Designing a minibinder against Tneu_1679

The target is Tneu_1679, a DNA-binding protein from Pyrobaculum neutrophilum, and the sequence used here may be one domain of it. The site spans a helical surface, the adjoining loops and the C-terminal tail.

Target sequence: MAEGGYEDRELEELRRKKLEELQKKAELERQAQIAAAQRRIALKKILTPAALARLDNIRVVRPELAEALEQQLIALASSGRVRVPIDEDTLKEILEAVYSQSKREYRFRL

Starting binder, a helical design of 94 residues: SEFEEVAKKLVEAFKKGDKAGYVEFFKKLMELFKSGKVSDEQIASVAKRAVDTGSPAGVKIAAQALAEAKSDELFNALLQFNLVFLYHLFLKSQ

Modelled complex:
């Protein structure tokens, strides 16, 4: 009977699947590291050193907010609608606008 | 309701990282706002719902939509919307 052969094949297939999963995870981690490095390079080009330092301080306390804010800042810079480099005063104004949403002083306008 | 249908689709597009759908349904939300069918509070509620999905892909496409906005009106609307969801991320991380 080929019972032993079926078990060996299933075990080999499970090993192959596990290896593929590990390779896929490693590739995703590499891609994430490359994306993070590219994002850091972009941030250095579009922010003054003082603005970048303030963003880094936010990252220590609120990493999810900092990551979202980074993406918004890069989008703003690439839009051509804001001055580059974005200085610390401008970043403070953006943060003030974010925090003011709780008071409904910032009305949605079209 | 027309609002709830548009809101559901916008949030779903955000959750899935579907940039084209996100922009399409955001534009429909803008039209409802212009016509007086949707309030500031309702728009803010949609932004909060998007944040509540916890989708990193959604945050990425929201930024991309802002960068790619072809009109000043769409850009300004997306910026205002993104400020609301940034506020809710701030609250979430407290």

Every structure and outcome here is computed, and none has been measured. Each variant is built on and compared with the parent, meaning the best design so far. Mutations are always in the binder, and target residues are identified as such.

What happens with I43V/V84L? Predicted binding is slightly weaker, so the starting design remains the parent. In helix 3, the smaller V43 still rests against target F108, while in helix 5 the longer L84 trades target Q101 for Y106. Binder L66 and F75 also give up some packing around target A75, L76 and S79, which may account for the small cost.

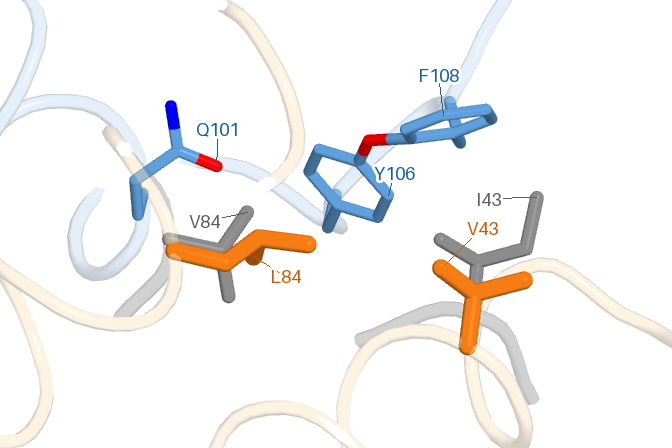
I43V/V84L beside target Q101, Y106 and F108, with old side chains in gray, new ones in orange and target residues in blue. Throughout, dashed lines are the polar contacts of just the one model drawn; some don't hold up in repeat predictions, and the text doesn't count them.

How does F75V/Q80H fare? It is predicted to destabilize the complex severely, leaving no reliable binding pose. In the parent, F75 lies against target L76, S79 and R81, and Q80 lies along the target's tail, hydrogen bonding to the backbone of its R109. Valine may be too short to replace the ring, but either mutation could be responsible.

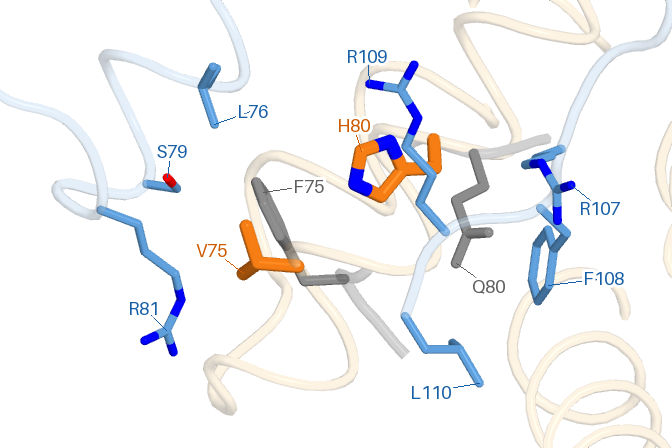
F75V/Q80H with target L76, S79, R81, F108 and R109.

What does L86Y/Y87T do? Predicted binding is far weaker, and the binder cannot be placed with confidence. The parent's L86 sits among target L65, A68, L69, Q72 and V98, a largely hydrophobic patch that may not accommodate tyrosine. Threonine also lacks the reach of Y87, which covers target V98, Y99, Q101 and S102.

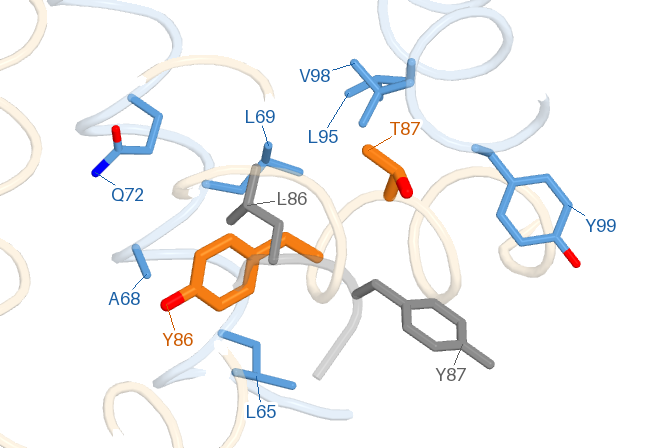
L86Y/Y87T with target L65, A68, L69, Q72, V98 and Y99.

What about A63L/K92N? This pair is predicted to be strongly deleterious. In the parent, A63 in helix 4 touches target Q71 and Q72, and K92 forms a salt bridge with target E64 that uncharged asparagine cannot reproduce. With no dependable model of the variant complex, the cause remains open.

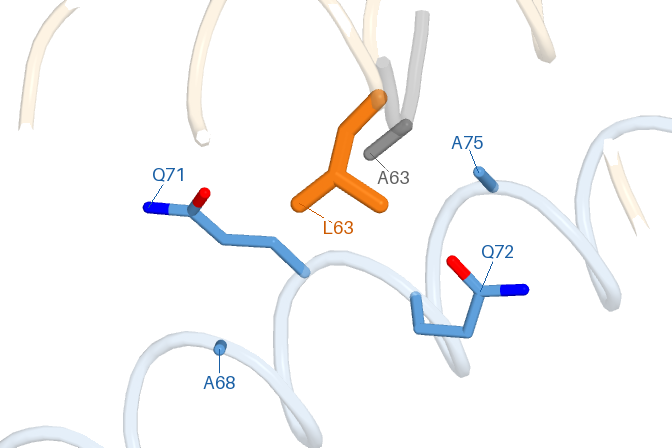
A63L with target A68, Q71, Q72 and A75.

How does V84L/H88F compare? It is predicted to stabilize the complex and becomes the parent. L84 touches target Q101 as valine does, and neither histidine nor phenylalanine at 88 holds a steady target contact, so the contacts do not explain the gain. A more hydrophobic helix 5 may help, though neither mutation is tested alone.

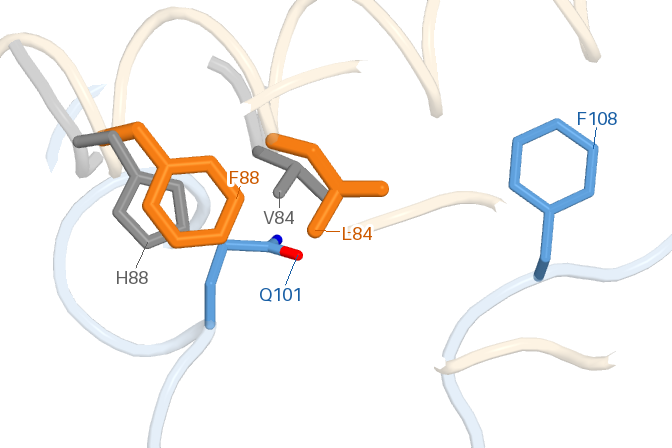
V84L/H88F with target Q101 and F108.

What follows from Q80M/L89N? Predicted binding is much weaker, with no trustworthy pose. Methionine cannot donate the hydrogen bond that Q80 makes to the backbone of target R109, and asparagine shortens the side chain that leans on target E64 and makes it polar. The two effects cannot be separated.

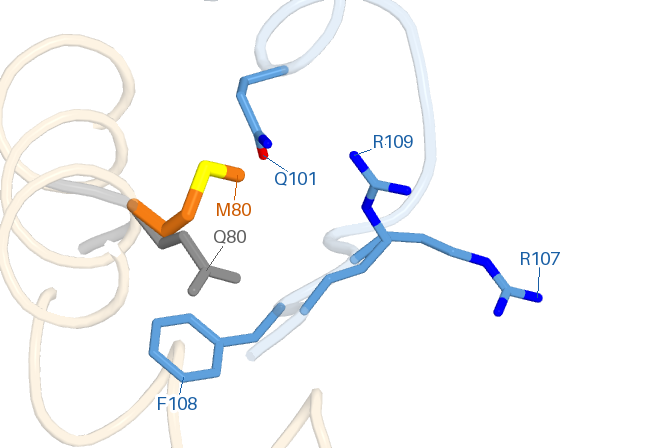
Q80M with target Q101, R107, F108 and R109.

And A63S/Q80D? The variant is predicted to destabilize the complex greatly, and its placement is uncertain. Serine adds a hydroxyl where A63 meets target Q71 and Q72. Aspartate puts a short, charged side chain where Q80 meets target F108 and R109, perhaps a poor match for the aromatic ring.

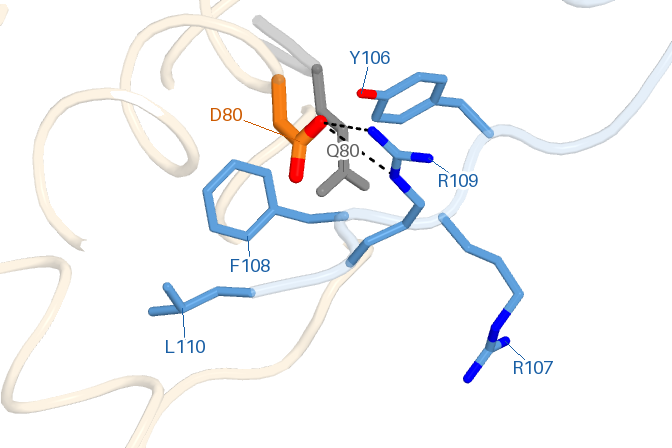
Q80D with target Y106, R107, F108, R109 and L110.

What is the effect of A77I/Y87H? Predicted binding is stronger, and both mutations are carried forward. Position 77 only grazes the target's tail before and after. H87 keeps the tyrosine's packing against target Q101 and S102 and adds hydrogen bonds to the backbone of target V98 and S102. Its compact polar ring plausibly suits the end of this target helix, although I77 may contribute.

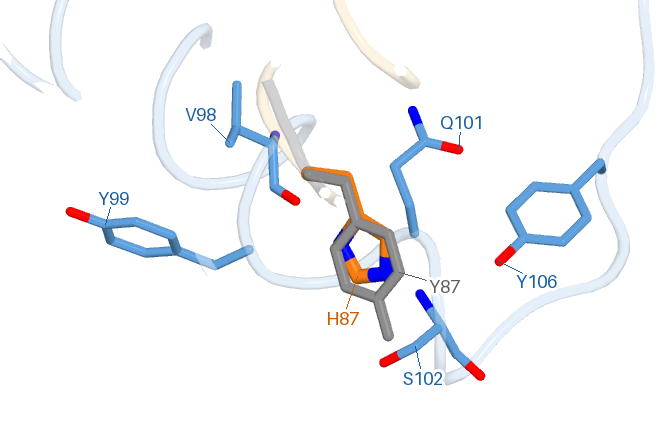
Y87H with target V98, Y99, Q101, S102 and Y106.

How does the complex respond to I43F/L86R? The pair is predicted to be highly deleterious, and no convincing pose emerges. Arginine would bring a charge to the spot where L86 contacts target A68, L69, Q72 and V98, which is probably costly. Phenylalanine could also crowd target F108, which I43 already touches.

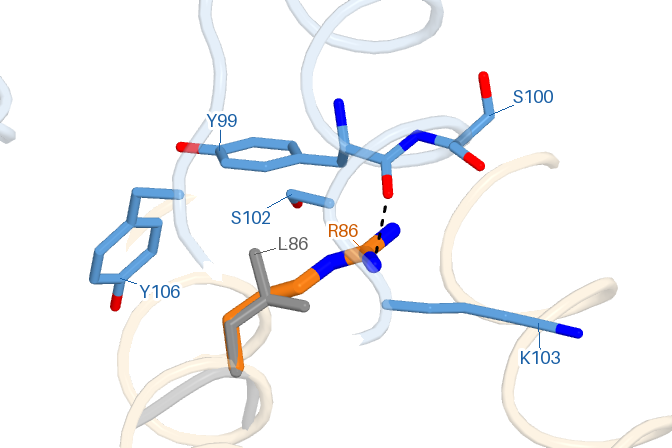
L86R, with the old binder overlaid on the new pose, and target Y99, S100, S102, K103 and Y106.

What comes of A62M/L91K? It is predicted to be slightly beneficial, making this the new parent. Position 62 in helix 4 merely brushes target Q72 with either side chain, and position 91 in helix 5 has no lasting target contact. The contacts offer no explanation for the small gain.

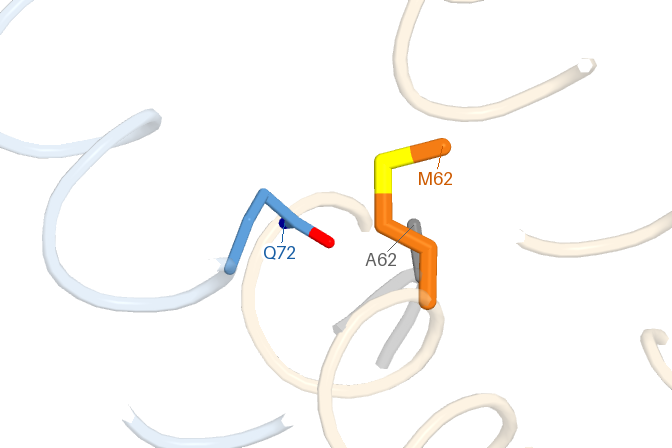
A62M with target Q72.

Where does F75E/F81A lead? Predicted binding is far weaker. E75 gains a hydrogen bond to target S79 and a salt bridge with target R81, but loses the ring's contact with target L76. Meanwhile, A81 scarcely reaches target F108, which F81 presses against. The new polar bonds apparently cannot make up for removing both aromatic rings from helix 5.

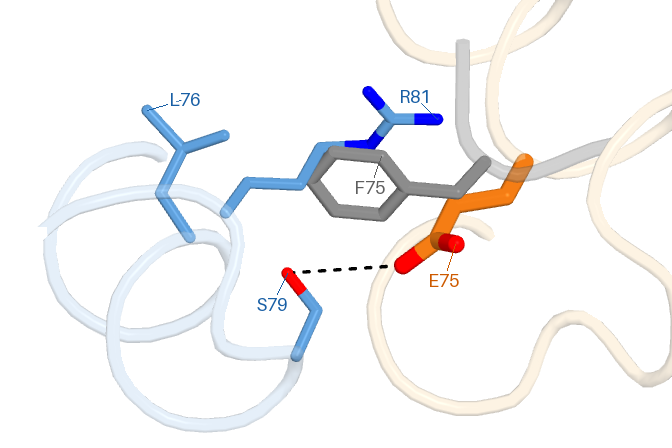
F75E with target L76, S79 and R81.

How about D40I/A63M? It is predicted to be neutral, and the parent stays. In helix 3, I40 exchanges the aspartate's hydrogen bond to the backbone of target F108 for packing against that residue. M63 reaches target Q72 as well as Q71, so bulk at 63 is unlikely by itself to explain the A63L/K92N result.

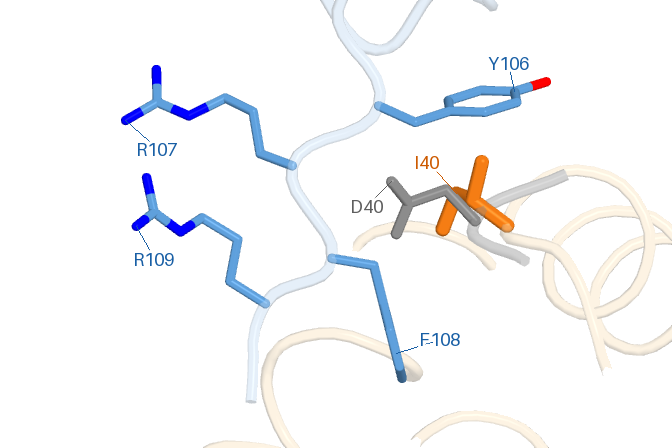
D40I with target Y106, R107, F108 and R109.

What does I77A/Q80A bring? Predicted binding is about the same, and neither mutation is kept. A77 retains target F108 but loses target L110. A80 touches target Y106 and F108 without the hydrogen bond to the backbone of target R109. That bond therefore looks dispensable here, and the earlier losses involving Q80 may reflect the particular replacements or their accompanying mutations.

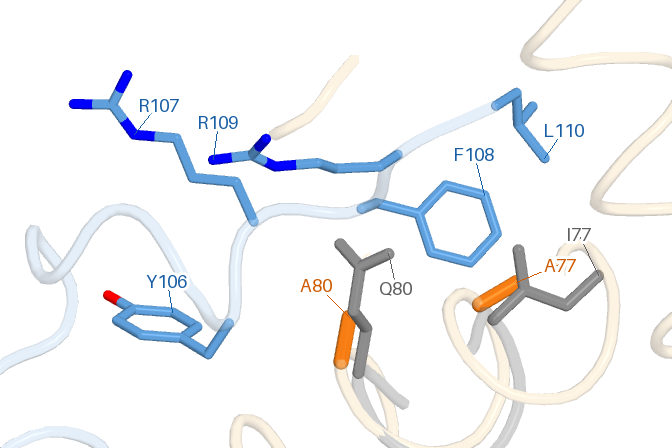
I77A/Q80A with target Y106, F108, R109 and L110.

How does K60Q/S71D turn out? This variant is also predicted to be neutral and is set aside. Position 60 hardly meets target Q71 either way. In the loop before helix 5, position 71 loses its backbone hydrogen bond to target R81, but neighboring binder K70 gains one, which may compensate.

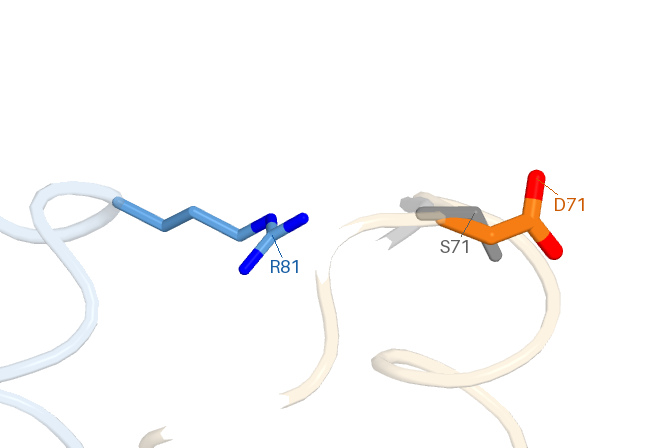
S71D with target R81.

What happens with D72Y/F75L? It is predicted to destabilize the complex sharply. Y72 gives up the aspartate's salt bridge with target R81 and finds no steady partner, while L75 keeps target S79 and R81 but misses L76. Binder N76 picks up a hydrogen bond to target R81, seemingly too little to replace the charge pair and the ring.

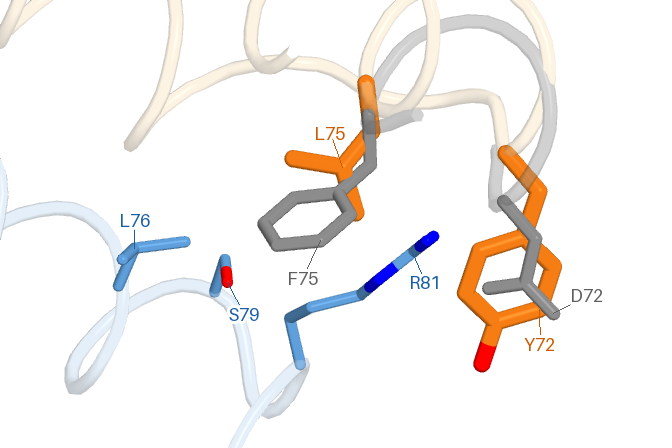
D72Y/F75L with target L76, S79 and R81.

And F33R/L66S? Predicted binding is essentially unchanged, so the parent is retained. In helix 2, R33 loses target L110 but still lies against target F108 and hydrogen bonds to the backbone of target R107. In helix 4, S66 swaps packing on target A75 and L76 for a hydrogen bond to target Q72. Here, polar gains may balance the lost hydrophobic contact.

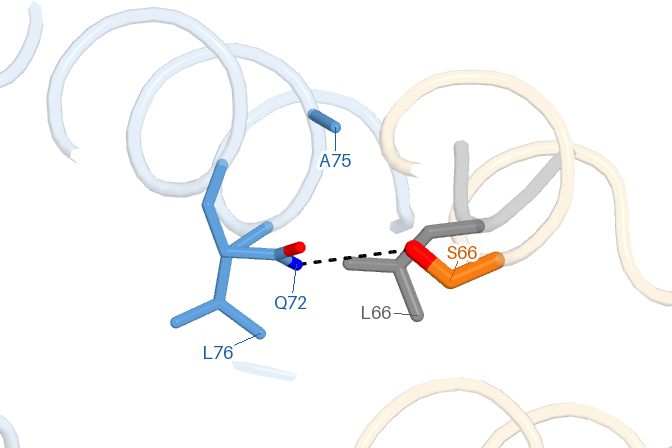
L66S with target Q72, A75 and L76.

What is the result of L86M/L89S? It is predicted to be strongly deleterious. M86 keeps the leucine's partners, target L65, A68, L69 and V98, and adds target Q72, whereas S89 loses hold of target E64 and L65. This points toward position 89, in keeping with Q80M/L89N, although methionine could fit less well despite its contacts.

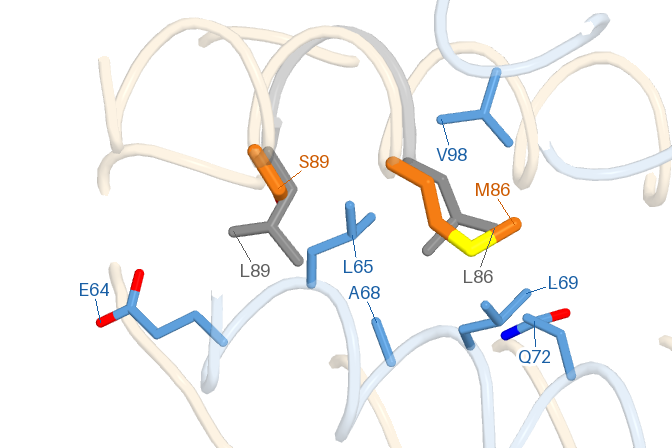
L86M/L89S with target E64, L65, A68, L69, Q72 and V98.

How does V59I/H87Y fare? Predicted binding is weaker, and the parent stands. In helix 4, I59 touches target Q71 in addition to A68. The restored tyrosine lies against target Q101, S102 and Y106 but lacks the histidine's hydrogen bond to the backbone of target V98. Together with A77I/Y87H, this suggests a preference for histidine, without isolating it.

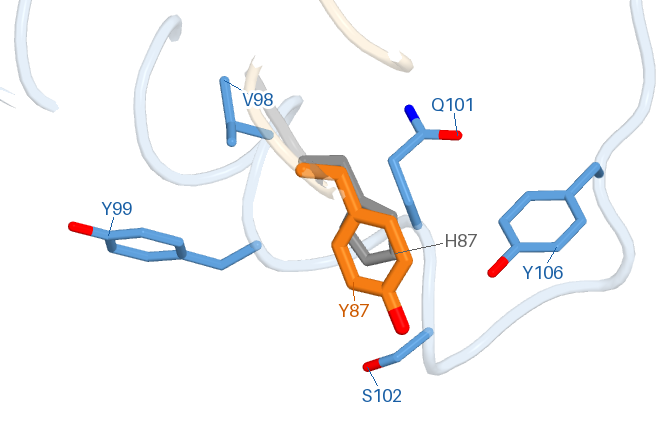
H87Y with target V98, Y99, Q101, S102 and Y106.

The best design overall carries A62M/A77I/V84L/Y87H/H88F/L91K. Its predicted binding is far stronger than that of the starting binder, and its interface is modelled with confidence. In this model, I77 contacts target F108 and L110, and both L84 and F88 rest against target Y106.

Final sequence: SEFEEVAKKLVEAFKKGDKAGYVEFFKKLMELFKSGKVSDEQIASVAKRAVDTGSPAGVKIMAQALAEAKSDELFNILLQFNLLFLHFLFKKSQ

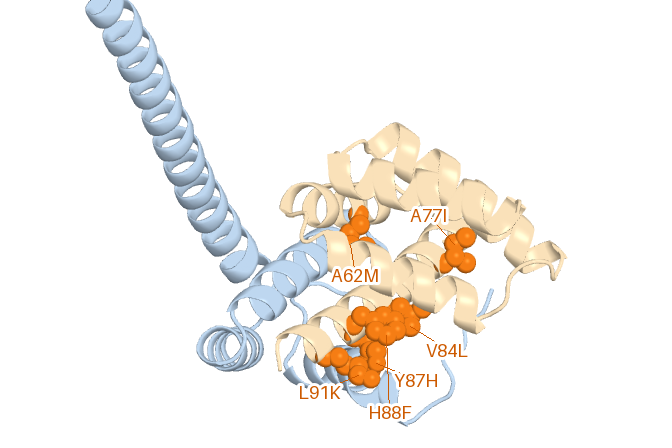
The whole final complex, with the target in pale blue, the binder in pale orange and side chains that differ from the start as orange spheres.

What, then, does this target want from a binder? Since mutations come in pairs, preferences at single positions are inferences. The predictions favor an interface carried by helix 5, with leucines at 86 and 89 covering the patch around target L65, and histidine at 87 bonding to the backbone of target V98. They also favor phenylalanine at 75 reaching target L76, aspartate at 72 pairing with target R81, and large hydrophobic side chains at 81, 84 and 88 beside target Y106 and F108.

The predictions leave some freedom at binder positions 33, 40, 60, 66, 71 and 77, and give mixed evidence at 63 and 80. They weigh against arginine or tyrosine at 86, small polar side chains at 89, and giving up the aromatic rings at 75 and 81, even in exchange for new polar bonds.